The starting design was a 94-residue helical minibinder that sat with its first and fourth helices against a largely helical face of the target, a DUF2007 domain-containing protein from Bacteroidota. All structures and outcomes described here were computed, and none was measured in a laboratory.

Target sequence: MKEQGWSLVFSTDKPFEAEIIKQMLSTNGIEAVVLNKRDSSYPSIGEAEIYVTPEDETKAKKLIEGL

Starting binder sequence: SLSDAELERRLDNALFKAFKAAKRAKKLGRETPELARARRDFKRLVAENGVDPTELNRELERMLAAVRRNPDEAFRIFIRLLKLIEEGVRRRRQ

Predicted starting complex, target first:
């Protein structure tokens, strides 16, 4: 399986905001990965980023908008 | 003394621990010592570092209550609490 099959759905300068959104997505049956910029070798838009599979992208974005 | 950034990070972490403890208490169907400690630890960290407890402690209790009945509301209050923590920490210097 490929190393990168994930779509970016959220970024924030507050790492615990990302963690709570991951929990919300999990409650809604969506698997998400949080990337902390301190642990990343790639440039990032914010301090923490949330990725989901492309299949889940639209639903995840709608759920995040509802917060 | 703790810098604003360090205190904010500790308060954010304590808030997240309280949230997780509330989820575990909900799963178990009862109040737990873990939840009691997490609640106390957050409030103590606020008080010991000169942060105004009034709104923070009220919203903490609202979030913890919401975990049981309305998870979407609990997530929203958590996000609001992150902003309140940032503001409260900054204002302690004024």
């Amino acid at each position: 399986m490929k190393e990168q099959g994930w779509s970016l759905v959220f970024s924030t300068d507050k790492p615990f905001e990302a963690e709570i959104i991951k929990q919300m997505l999990s409650t809604n049956g969506i698997e998400a990965v949080v990337l902390n910029k301190r642990d990343s070798s790639y440039p990032s838009i914010g301090e923490a980023e949330i990725y989901v599979t492309p299949e889940d992208e639209t639903k995840a974005k709608k759920l995040i908008e509802g917060l | 003394s703790l810098s604003d950034a360090e205190l904010e990070r500790r308060l954010d972490n304590a808030l997240f621990k309280a949230f997780k403890a509330a989820k575990r208490a909900k799963k178990l169907g009862r109040e737990t010592p873990e939840l009691a400690r997490a609640r106390r630890d957050f409030k103590r960290l606020v008080a010991e570092n000169g942060v105004d407890p009034t709104e923070l402690n009220r919203e903490l209790e609202r979030m913890l209550a919401a975990v049981r009945r309305n998870p979407d509301e609990a997530f929203r209050i958590f996000i609001r609490l992150l902003k309140l923590i940032e503001e409260g920490v900054r204002r302690r210097r004024q």

At the center of the interface, binder F16, F19, F75, F78 and I79 gathered around target I20. To one side, binder D12 and N13 lay against target F16, while binder E8 and E86 formed salt bridges with target K14. Hydrogen bonds joined binder K23 to target Q23 and binder R76 to the backbone of target G66. Each mutant was made from, and compared with, the current lead, which at first was this design.

The first mutant, F75→E, replaced a ring on binder helix 4 that rested against target I20, Q23 and M24. The swap was predicted to weaken binding greatly. The binder could no longer be placed reliably on the target, probably because a charged carboxylate is costly to bury against isoleucine and methionine.

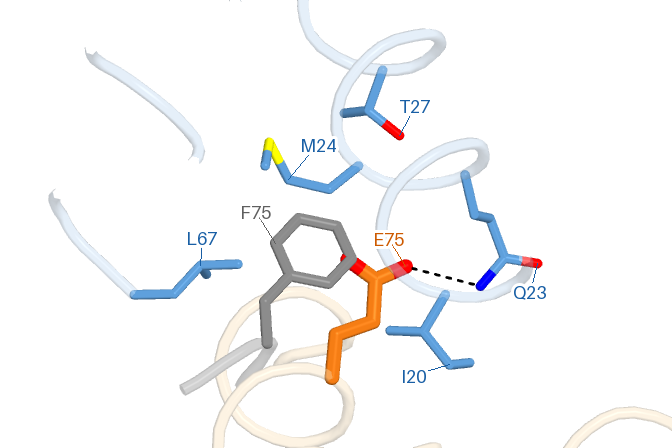
F75→E is shown with target I20, Q23, M24, T27 and L67, with the old side chain in gray, the new one in orange and target residues in blue. In every panel, a dashed line is a polar contact in that particular model; some don't hold up in repeat predictions, and the text doesn't count them.

On helix 1, D12→V changed an aspartate that leaned on target F16. Predicted affinity decreased sharply, and no dependable bound arrangement emerged. Although valine might seem a good partner for an aromatic ring, the site may need a small polar or acidic group.

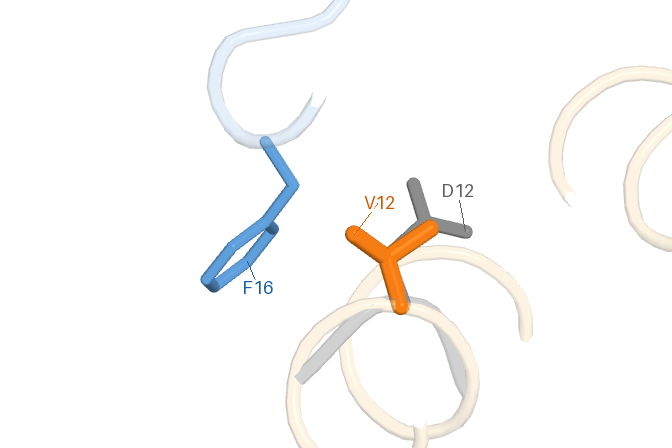
D12→V is overlaid on the earlier design's pose beside target F16.

The neighboring swap, N13→E, altered an asparagine that also touched target F16. This mutant was predicted to bind much more tightly and became the current lead. E13 kept the contact with target F16, binder F75 now reached target T27, and binder R9 came near the like-charged target R38. These changes do not readily explain so large a gain, though glutamate favors helices more than asparagine does and may have steadied helix 1.

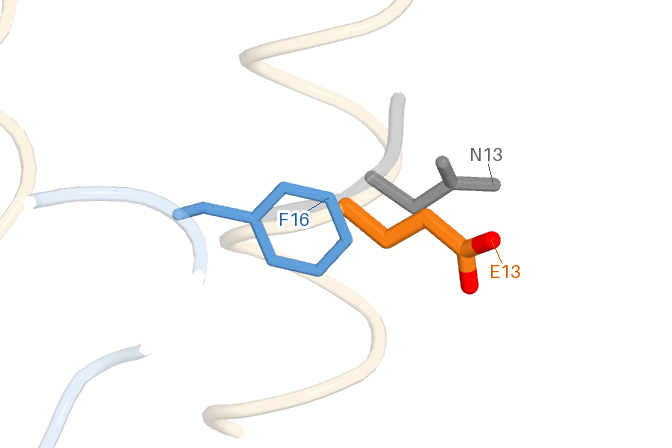
N13→E is shown next to target F16.

With E13 carried forward, D12→W put tryptophan in place of the aspartate adjoining target F16. It was predicted to weaken binding severely, and the binder's placement became uncertain. Since valine had fared similarly, the loss of aspartate's polarity or charge seemed a likelier cause than bulk alone.

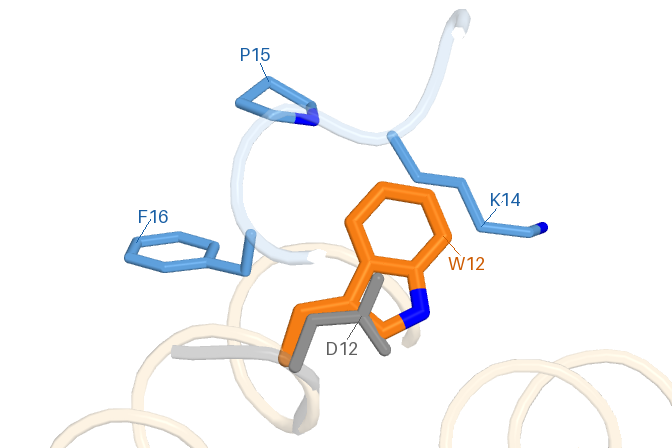
D12→W is superimposed on the earlier design's pose with target K14, P15 and F16.

Farther along helix 1, K23→T exchanged the lysine that hydrogen-bonded to target Q23. Predicted affinity fell steeply. The threonine made no lasting contact with the target, presumably being too short to reach the glutamine. Binder R9 also left the vicinity of target R38, but any relief from repulsion did not make up the loss.

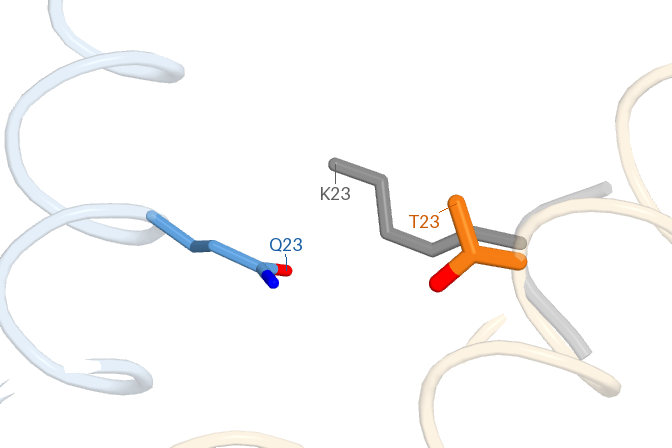
K23→T is drawn with target Q23.

K23→R replaced the same hydrogen-bonding lysine with another positively charged residue. The mutant was predicted to bind far more weakly and had no well-defined position on the target. Charge alone was apparently insufficient, and arginine's broad guanidinium group may have fitted poorly where a slender lysine had served.

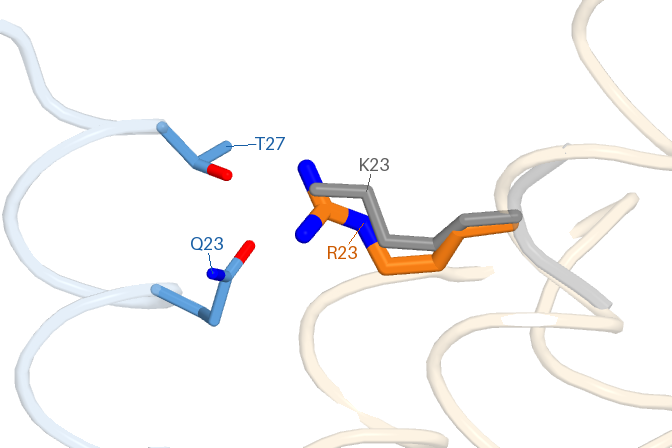
K23→R is laid onto the earlier design's pose near target Q23 and T27.

In E13→V, valine took the place of the glutamate lying against target F16. A large decrease in predicted affinity followed. No trustworthy complex was obtained, so contacts offered no explanation, but valine branches at its β-carbon and may have unsettled the helix.

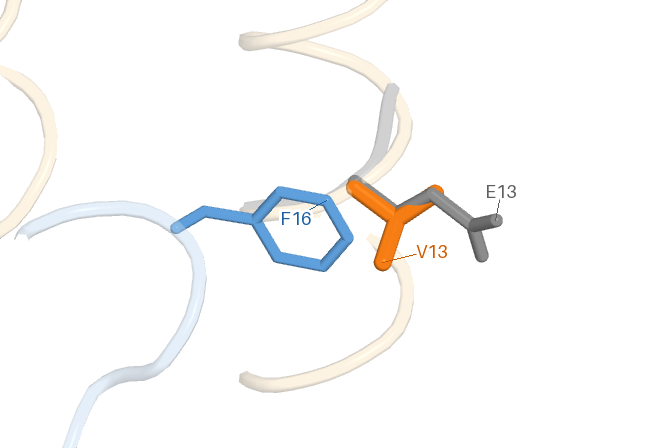
E13→V is overlaid on the earlier design's pose next to target F16.

E13→I offered target F16 a somewhat larger hydrocarbon in place of the same glutamate. This swap was also predicted to weaken binding greatly, again leaving the docking unresolved. Isoleucine shares valine's branching and lack of charge, and either feature could have been responsible.

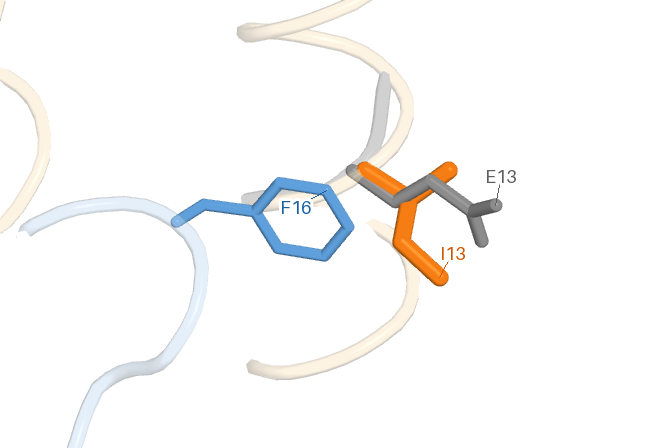
E13→I is superimposed on the earlier design's pose beside target F16.

Near the start of helix 4, P71→L changed a proline that had no consistent contact with the target. Predicted affinity increased, and the mutant, N13→E + P71→L, became the current lead. L71 only grazed target T27. The benefit may have come from a little extra nonpolar cover at the rim, or from a change in how the start of the helix sat.

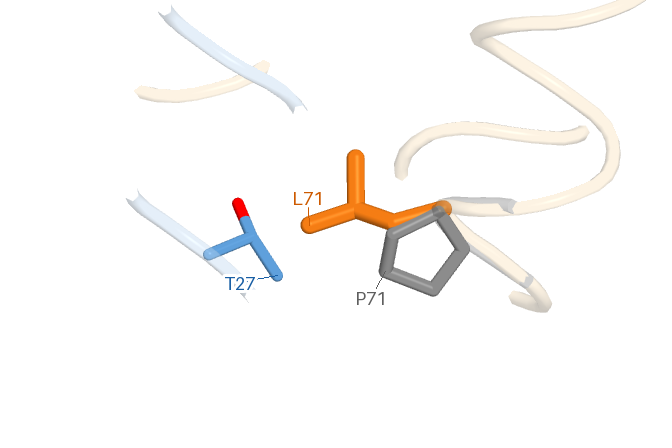
P71→L is shown with target T27.

E13→I was then made with L71 present, once more replacing the glutamate beside target F16. The mutant was predicted to bind more weakly, although the penalty was smaller than before. This time the complex was defined, with I13 touching target F16 and binder F78 and L82 also reaching that ring. The added nonpolar contact apparently did not compensate for glutamate's charge or helical preference.

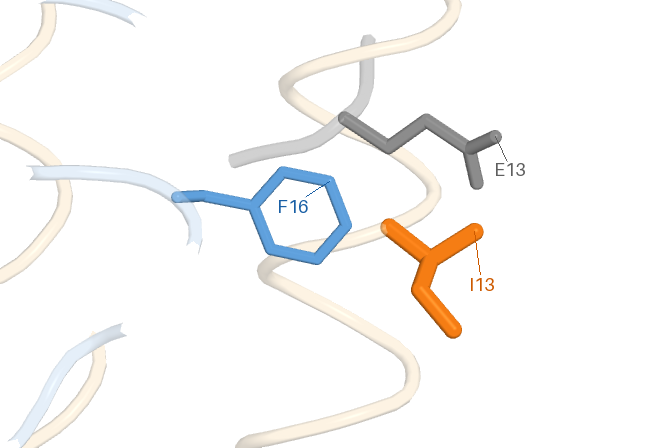
E13→I is drawn alongside target F16.

F75→L substituted leucine for the helix 4 ring that now spanned target I20, Q23, M24 and T27. Predicted affinity decreased greatly. Leucine retained I20, Q23 and M24 but missed T27, against which binder L71 settled instead, and binder I79 lost touch with target E17. The patch seemed to need the reach and flat face of phenylalanine as well as its hydrophobicity.

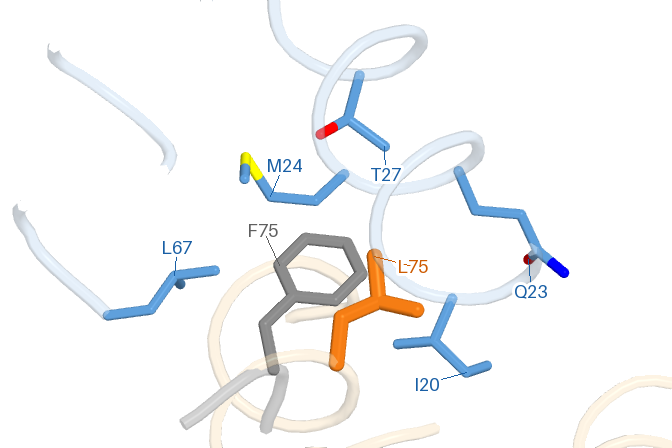
F75→L is shown among target I20, Q23, M24, T27 and L67.

F75→W set a larger aromatic group over the same stretch, from target I20 to T27. It was predicted to weaken binding, though less than leucine had. Tryptophan met I20, M24 and T27 but not Q23, suggesting that an aromatic face suited the site while the fused rings matched its shape imperfectly.

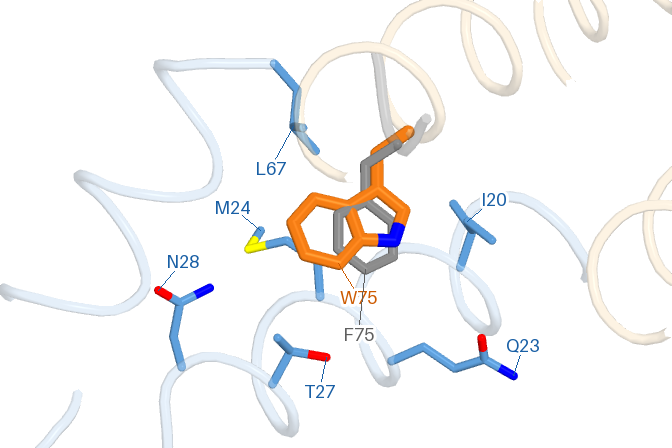
F75→W is shown among target I20, Q23, M24, T27, N28 and L67.

Back on helix 1, K23→Q put a neutral amide in place of the lysine bonded to target Q23. Predicted affinity was essentially unchanged, and the current lead kept its lysine. The new glutamine merely brushed target Q23, so neither the charge nor the hydrogen bond appeared essential here. A flexible polar chain with a modest end group may be what set lysine and glutamine apart from threonine and arginine, although the latter pair had been tested without L71.

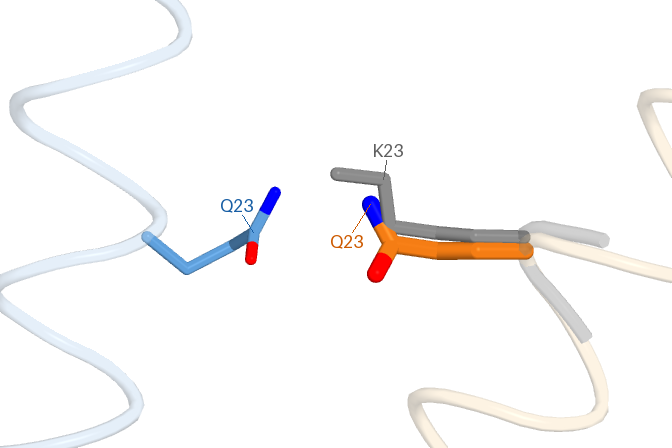
The binder swap K23→Q is drawn opposite target Q23.

I79→Y altered a helix 4 isoleucine that, in the current lead, rested on target E17. The mutant was predicted to bind much more weakly. Tyrosine nevertheless hydrogen-bonded to E17 and lay against both E17 and target L67, so the contacts alone did not account for the result. Its bulk may have crowded the closely fitted center of the interface.

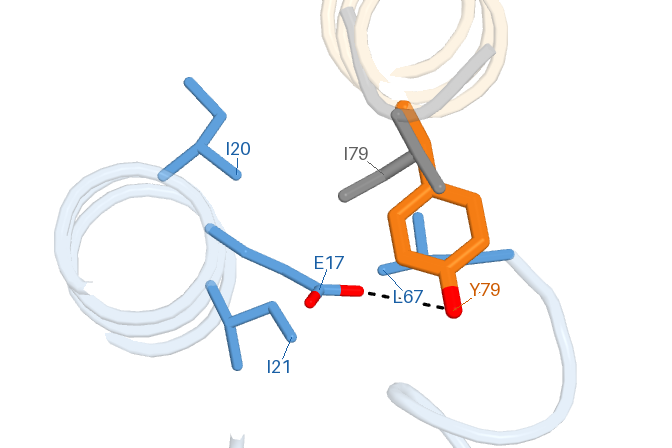
I79→Y is shown with target E17, I20, I21 and L67.

The swap F19→L changed a helix 1 ring that bordered target I20. Predicted affinity decreased. Leucine still touched I20, and binder F78 gained contact with target F16, but the smaller side chain probably covered the isoleucine less completely.

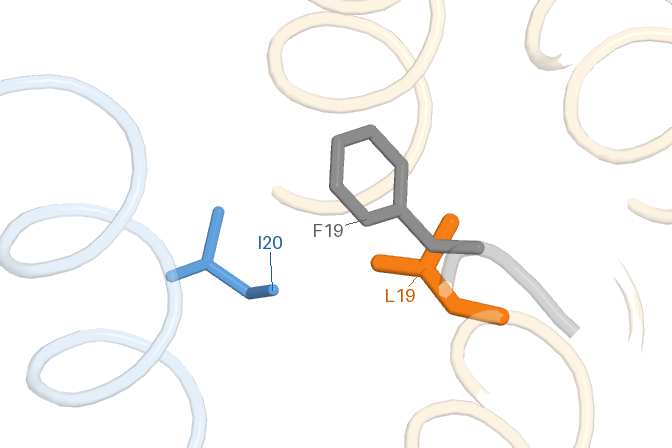
F19→L is drawn beside target I20.

F19→M replaced that same neighbor of target I20 with a flexible, unbranched side chain. This too was predicted to weaken binding. Methionine preserved the contact, as leucine had, which suggested that the breadth and rigidity of the ring mattered beyond simply reaching I20.

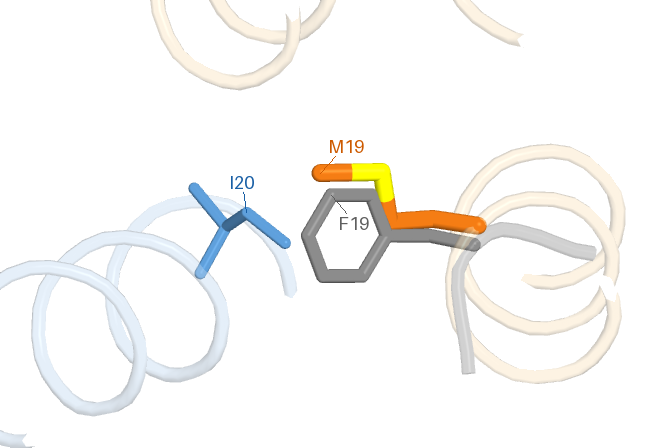
F19→M is shown next to target I20.

On helix 4, L82→A shortened a leucine that lay along target E17. Predicted affinity dropped sharply. Alanine remained in contact with E17, while binder D12 left target F16 and formed a salt bridge with target K14. Removing the leucine's bulk may have opened a gap and rearranged this end of the interface, at a cost the new ion pair could not offset.

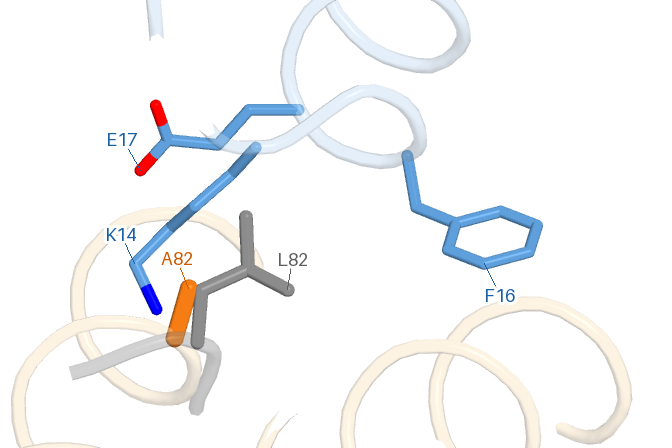
L82→A is shown with target K14, F16 and E17.

F78→Y added a hydroxyl to another helix 4 ring adjoining target I20. The mutant was predicted to bind more weakly. Tyrosine kept the I20 contact but gained no hydrogen bond to the target, so its hydroxyl may have been left unsatisfied in nonpolar surroundings.

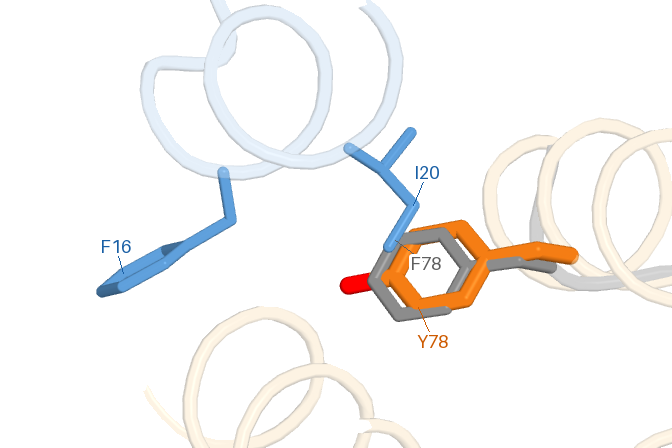
F78→Y is drawn with target F16 and I20.

The best design of the series was N13→E + P71→L, which had a confidently modelled interface and was predicted to bind far more tightly than the starting design.

Final binder sequence: SLSDAELERRLDEALFKAFKAAKRAKKLGRETPELARARRDFKRLVAENGVDPTELNRELERMLAAVRRNLDEAFRIFIRLLKLIEEGVRRRRQ

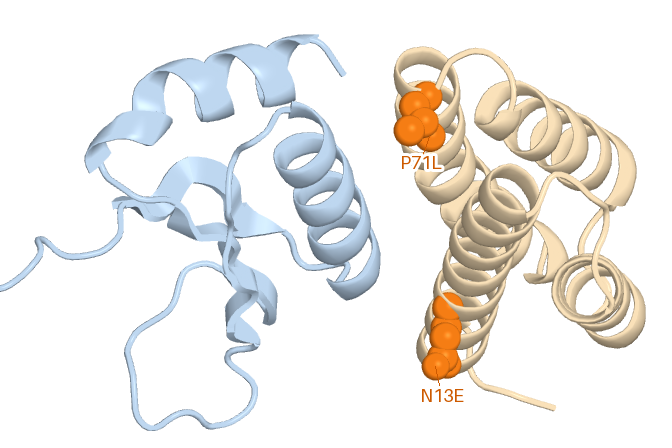
The whole final complex is shown with the target in pale blue, the binder in pale orange and the side chains changed by N13→E + P71→L as orange spheres.

Taken together, the predictions favored a binder that surrounded target I20 with phenylalanines. Binder F75, which also covered target Q23, M24 and T27, was preferred over acidic, aliphatic and larger aromatic replacements, F19 over leucine and methionine, and F78 over tyrosine. Beside target E17, they favored medium-sized aliphatic residues at binder positions 79 and 82, with large penalties for tyrosine at the former and alanine at the latter. Binder F16 in the center, R76 at target G66 and L67, and the E8 and E86 salt bridges to target K14 were all present in the final model, but were never varied.

Around this core, the predictions favored aspartate at binder position 12 and glutamate at 13, and argued against hydrophobic replacements there despite the nearby ring of target F16. Leucine was preferred to proline at binder position 71, near target T27. Binder position 23, facing target Q23, accepted lysine or glutamine, whereas threonine and arginine were predicted to weaken binding greatly.